# Redesigning a minibinder against a bacterial acyltransferase

The target is a bacterial 1-acyl-sn-glycerol-3-phosphate acyltransferase: MLTALFSLLALLPDRPRRAVVRQVIDRVWKRYADMQVHGREHLPLGPALYVCNHLSNADGLTLQRALQPLRIWFLAGVKLRRTAMTRLASEAVNTIFIRPGSPDIEALRRAVAALKEGRSVLVFPEGGRSRTGALLRAKKGVSLIAHRTGVPIVPVALTGTERLLPIDERNMGGERLHRARVTVRIGPPFGLEALREEVHGASDPRQALADAMMRRVAALLPPEYQGEYRPLPEARPQAASKDPSPSSPGVPSPH

The starting binder has 63 residues: MEYTPEDREEDLRLLRALIRVLYESGRSERIARKTALAFARVVDLDEDETREAVREEYRRGAQ

The site lies near the target's N-terminus. Target Leu2, Leu5, Leu8, Leu12, Val20, Val24 and Val28 offer a hydrophobic, mostly helical surface, while target Arg27, Lys30 and Arg31 supply positive charge. The binder meets them with its first two helices and adjoining loops.

All structures and binding outcomes here come from computational prediction, not measurement. Each step modifies the working design, the best so far. Residues belong to the binder unless labelled as the target's.

## Step 1: Asp11 to Leu, Leu18 to Ala, Arg27 to Met

In helix 1, Asp11 forms a salt bridge with target Arg27, and Leu18 touches target Val20. The binder's own Arg27, in a loop, hydrogen-bonds to the backbone of target Leu11.

The variant ranks far worse and cannot be placed reliably. Losing both a charge pair and hydrophobic bulk may be responsible.

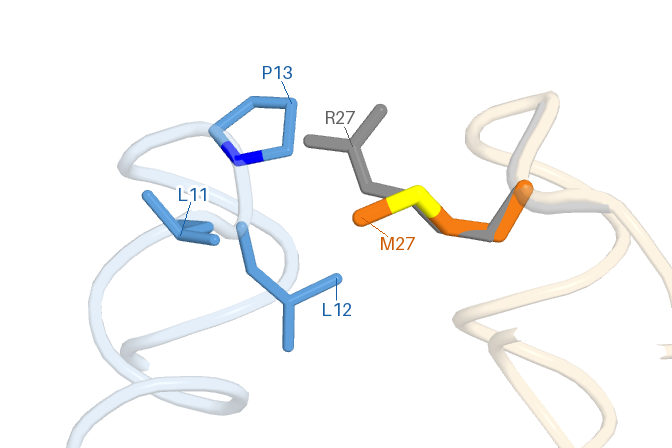
Arg27 to Met, overlaid on the earlier pose near target Leu11, Leu12 and Pro13 (old side chain gray, new orange, target blue). The close-ups each come from a single predicted structure, whose polar contacts are dashed; a bond that most other predictions lack is treated as absent in the text.

## Step 2: Tyr3 to Glu, Arg27 to Gln, Thr35 to Tyr, Val43 to Tyr

Loop residue Tyr3 rests against target Arg31, and Arg27 bonds to target Leu11. In helix 2, Thr35 meets target Leu8 and Val43 grazes target Arg31.

The predicted effect is strongly negative. Without a trustworthy arrangement of the complex, the cause stays unclear.

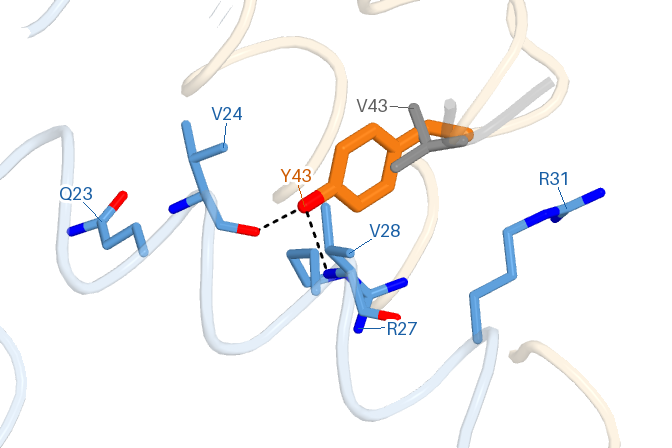
Val43 to Tyr, near target Arg27, Val28 and Arg31.

## Step 3: Arg27 to Ile, Ile31 to Thr, Thr35 to Ile, Ala53 to Glu

Arg27 bonds to target Leu11, while Thr35 and, faintly, Ile31 touch target Leu8. Ala53, in helix 3, has no steady partner.

The ranking barely moves, so nothing is kept. Both new isoleucines reach target Leu12, perhaps offsetting the lost hydrogen bond.

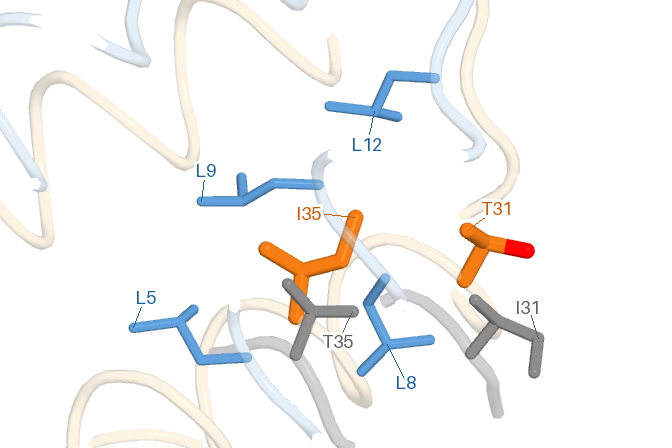
Thr35 to Ile and Ile31 to Thr, near target Leu8 and Leu12.

## Step 4: Ala17 to Tyr, Glu24 to Arg, Thr35 to Ile

Ala17 and Glu24, in helix 1, make no lasting contact; Thr35 lies against target Leu8.

The predicted effect is neutral, and the starting design stays. Tyr17 adds contact with target Val20 without evident benefit, and Ile35 retains target Leu8.

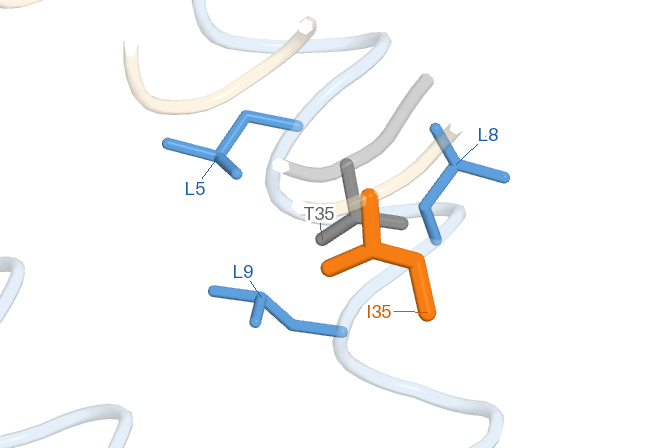
Thr35 to Ile, near target Leu5, Leu8 and Leu9.

## Step 5: Leu14 to Val, Ala17 to Leu, Ser25 to Asn

Along helix 1, Leu14 touches target Gln23, Val24 and Arg27. Ala17 is unengaged, and Ser25 skims target Leu12, Pro13 and Pro16.

This variant greatly outperforms the start in silico and becomes the working design. Val14 keeps the same partners, Leu17 reaches target Val20, and Asn25 settles against target Pro16. Elsewhere, Val42 gains packing and a backbone hydrogen bond with target Tyr32, while target Arg27 gains Phe39 but loses its salt bridge to Glu10. The smaller Val14 may let the helices reseat, though no change is tested alone.

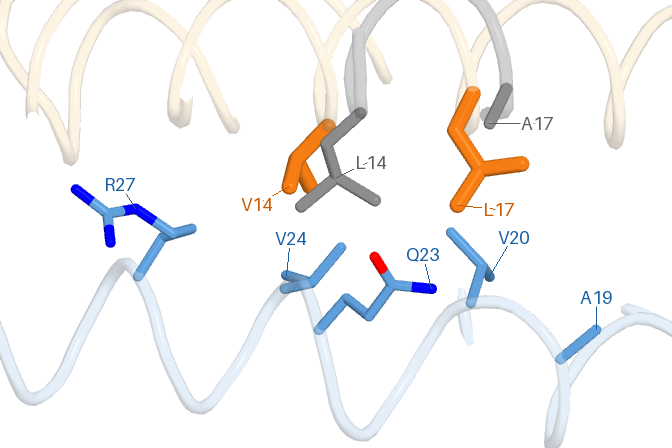
Leu14 to Val and Ala17 to Leu, near target Val20, Gln23 and Val24.

## Step 6: Asp7 to Ser, Val21 to Leu, Leu22 to Ser, Ala38 to Leu

In helix 1, Asp7 pairs with target Arg27, Val21 touches target Leu12, Pro16 and Val20, and Leu22 meets target Leu12. Ala38, in helix 2, contacts target Leu5.

These changes are expected to reduce affinity. Leu38 adds target Met1 and Ala4, but Ser7 cannot form the salt bridge, and positions 21 and 22 both release target Leu12. Together, the losses plausibly outweigh the gain.

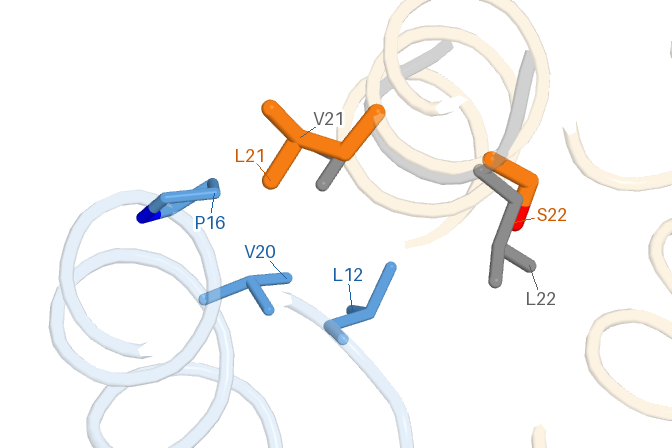
Val21 to Leu and Leu22 to Ser, near target Leu12, Pro16 and Val20.

## Step 7: Tyr3 to Asp, Asp11 to Tyr, Phe39 to Trp, Val42 to Trp

Tyr3 contacts target Arg31, and Asp11 pairs with target Arg27. In helix 2, Phe39 covers target Leu5, Val24 and Arg27; Val42 covers target Leu2, Val28 and Tyr32.

The variant underperforms heavily in silico. Although Asp3 pairs with target Arg31, target Arg27 loses its salt bridges to positions 7 and 11, and Trp42 loses target Val28. Lost charge pairing and crowding are both possible causes.

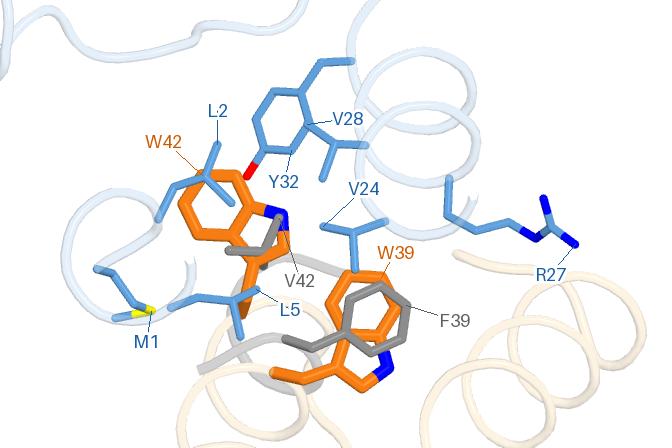
Val42 to Trp and Phe39 to Trp, near target Leu2, Val24 and Tyr32.

## Step 8: Tyr23 to Leu, Arg27 to Phe, Lys34 to Phe

Tyr23, in helix 1, lacks a steady partner. Arg27 bonds to target Leu11, and Lys34, in helix 2, touches target Leu8.

The variant ranks about level and is set aside. Phe27 lies against target Leu11 and Leu12, and Phe34 adds target Ala4, possibly balancing hydrogen bonds lost at positions 27 and 42.

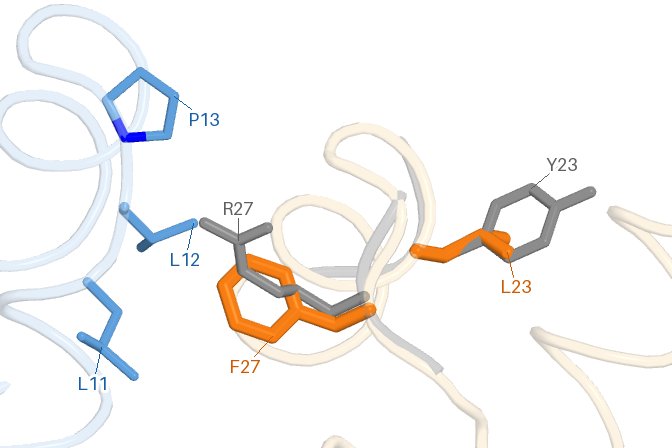
Arg27 to Phe and Tyr23 to Leu, near target Leu11 and Leu12.

## Step 9: Asp7 to Ile, Leu18 to Ile, Phe39 to His

Asp7 pairs with target Arg27, Leu18 meets target Val20, and Phe39 spans target Leu5, Val24 and Arg27.

The predicted effect is negative. Ile18 shifts to target Val24, Ile7 forfeits the salt bridge, and His39 loses target Arg27. Histidine's more polar ring may also suit this hydrophobic patch poorly.

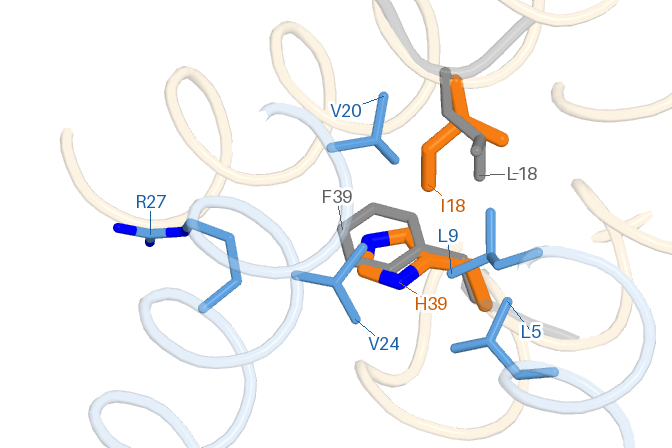
Phe39 to His and Leu18 to Ile, near target Leu5, Val20 and Val24.

## Step 10: Val14 to Ile, Leu17 to Tyr, Val21 to Met, Val42 to Gln

Val14 sits by target Val24, and Leu17 by target Val20. Val21 spans target Leu12, Pro16 and Val20; Val42 meets target Leu2, Val28 and Tyr32.

This combination ranks far worse. Ile14 and Tyr17 preserve their contacts, but Met21 retains only target Pro16. Gln42 hydrogen-bonds to target Tyr32, yet places a polar amide among hydrophobic side chains, probably at a cost.

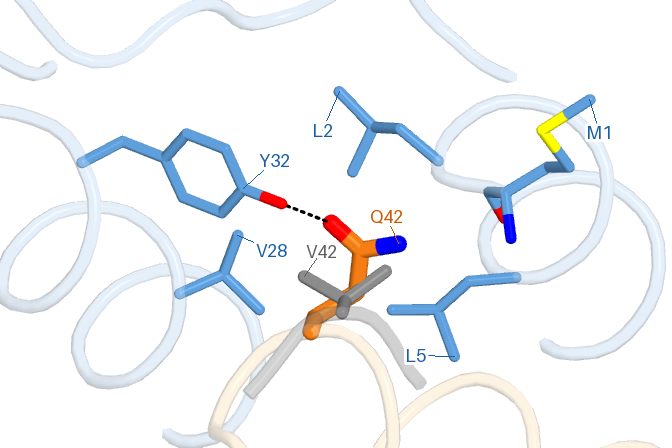
Val42 to Gln, near target Leu2, Val28 and Tyr32.

## Step 11: Leu22 to Phe, Arg27 to His, Ala38 to Leu, Val42 to Ile

Leu22 touches target Leu12, Arg27 bonds to target Leu11, Ala38 meets target Leu5, and Val42 covers target Leu2, Val28 and Tyr32.

The changes are expected to enhance affinity, and all four enter the working design. Phe22 adds target Leu9, Leu38 adds target Ala4, and Ile42 adds target Met1 and Leu5, though its backbone hydrogen bond disappears. His27 preserves the bond to target Leu11. Broader hydrophobic coverage likely explains the joint gain.

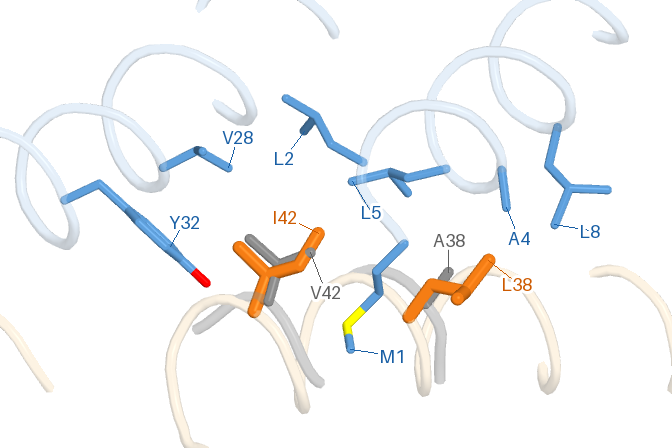
Val42 to Ile and Ala38 to Leu, near target Met1, Ala4 and Leu5.

## Step 12: Leu17 to Asn, Leu18 to Met, Val21 to Glu, Leu38 to Val

Leu17 and Leu18 share target Val20, Val21 now touches target Leu12, and Leu38 covers target Ala4 and Leu5.

Expected affinity is essentially unchanged, so the working design stands. Asn17 loses target Val20, but Met18 and Glu21 cover it, perhaps compensating. Val38 trades target Ala4 for target Met1.

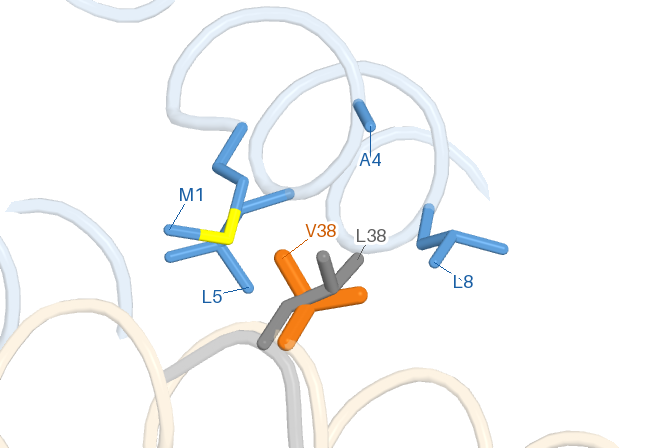
Leu38 to Val, near target Met1, Ala4 and Leu5.

## Step 13: Val21 to Ala, Phe22 to Leu, Asn25 to Ser, Ile42 to Val

Val21 and Phe22 share target Leu12, Asn25 meets target Pro13 and Pro16, and Ile42 bridges the target's N-terminus and target Tyr32.

The variant performs comparably in silico and is not adopted. Leu22 loses target Leu9, Ser25 loses target Pro16, and Val42 loses target Leu5 and Tyr32. The contacts do not explain this tolerance.

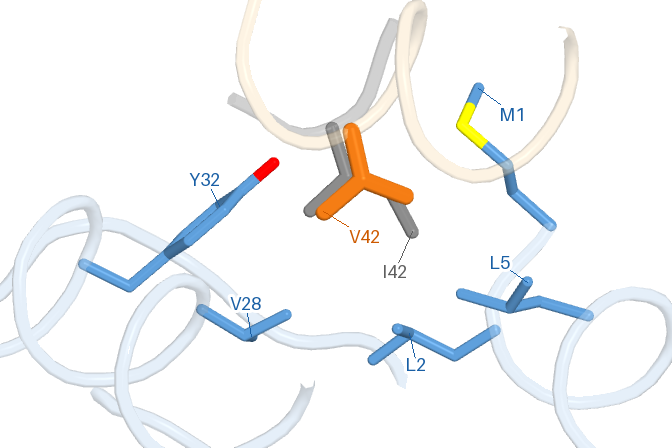
Ile42 to Val, near target Leu5, Val28 and Tyr32.

## Step 14: Glu2 to Met, Phe22 to Ile, Lys34 to Arg, Asp44 to His

Glu2 grazes target Lys30, Phe22 covers target Leu9 and Leu12, and Lys34 touches target Leu8. Loop residue Asp44 pairs with target Arg31.

The predicted effect is negligible, and nothing carries forward. The replacements make faint contact at most, suggesting that the old interactions, including this salt bridge, are dispensable here.

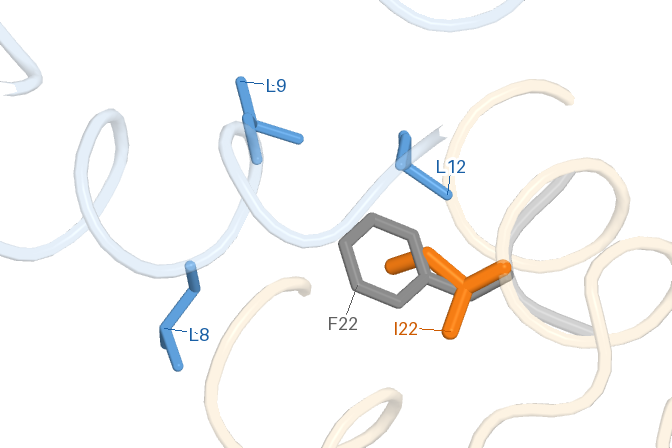
Phe22 to Ile, near target Leu8, Leu9 and Leu12.

## Step 15: Arg13 to Tyr, Leu17 to Phe, Asn25 to Met, Ile31 to Val

Arg13, in helix 1, hydrogen-bonds to target Gln23. Leu17 touches target Val20, Asn25 meets target Pro13 and Pro16, and Ile31 brushes target Leu11.

The ranking is similar, leaving the working design in place. Phe17 adds target Ala19 and Gln23, and Met25 adds target Leu12, perhaps offsetting the lost hydrogen bond.

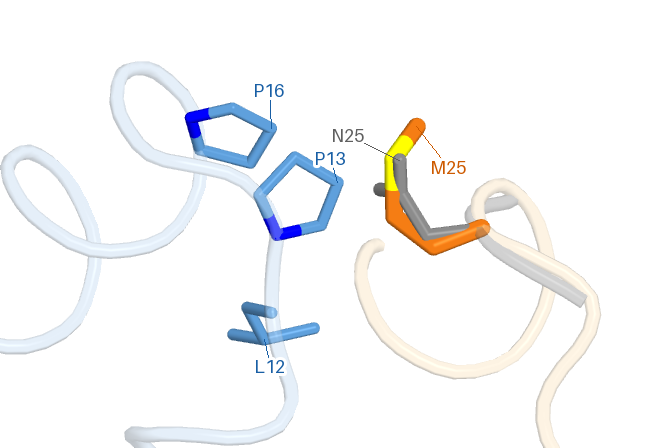
Asn25 to Met, near target Leu12, Pro13 and Pro16.

## The resulting design

The best design combines steps 5 and 11 and ranks far better than the start: MEYTPEDREEDLRVLRLLIRVFYENGHSERIARKTALLFARIVDLDEDETREAVREEYRRGAQ

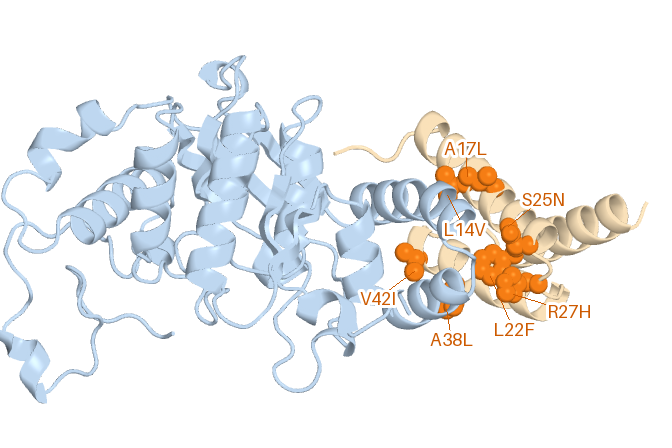
The final complex, with the target pale blue, the binder pale orange and changed side chains as orange spheres.

## What this target wants

The predictions favor acidic side chains at binder positions 7 and 11, paired with target Arg27. Every variant replacing either aspartate ranks lower, although each carries other changes too.

They also favor a closely fitted hydrophobic face: Val14 and Phe39 over target Val24, and Ile or Val at 42 against target Leu2 and Val28. Nonpolar residues at 18, 22 and 38 extend that face, while positions 17, 25, 27, 34 and 44 appear more permissive.

The combinations tried argue against Trp or polar residues at 39 and 42, and against shrinking Leu18 to Ala or Leu22 to Ser. Extra peripheral contacts do not reliably improve predicted binding, so preserve the central charge pairs and hydrophobic fit first.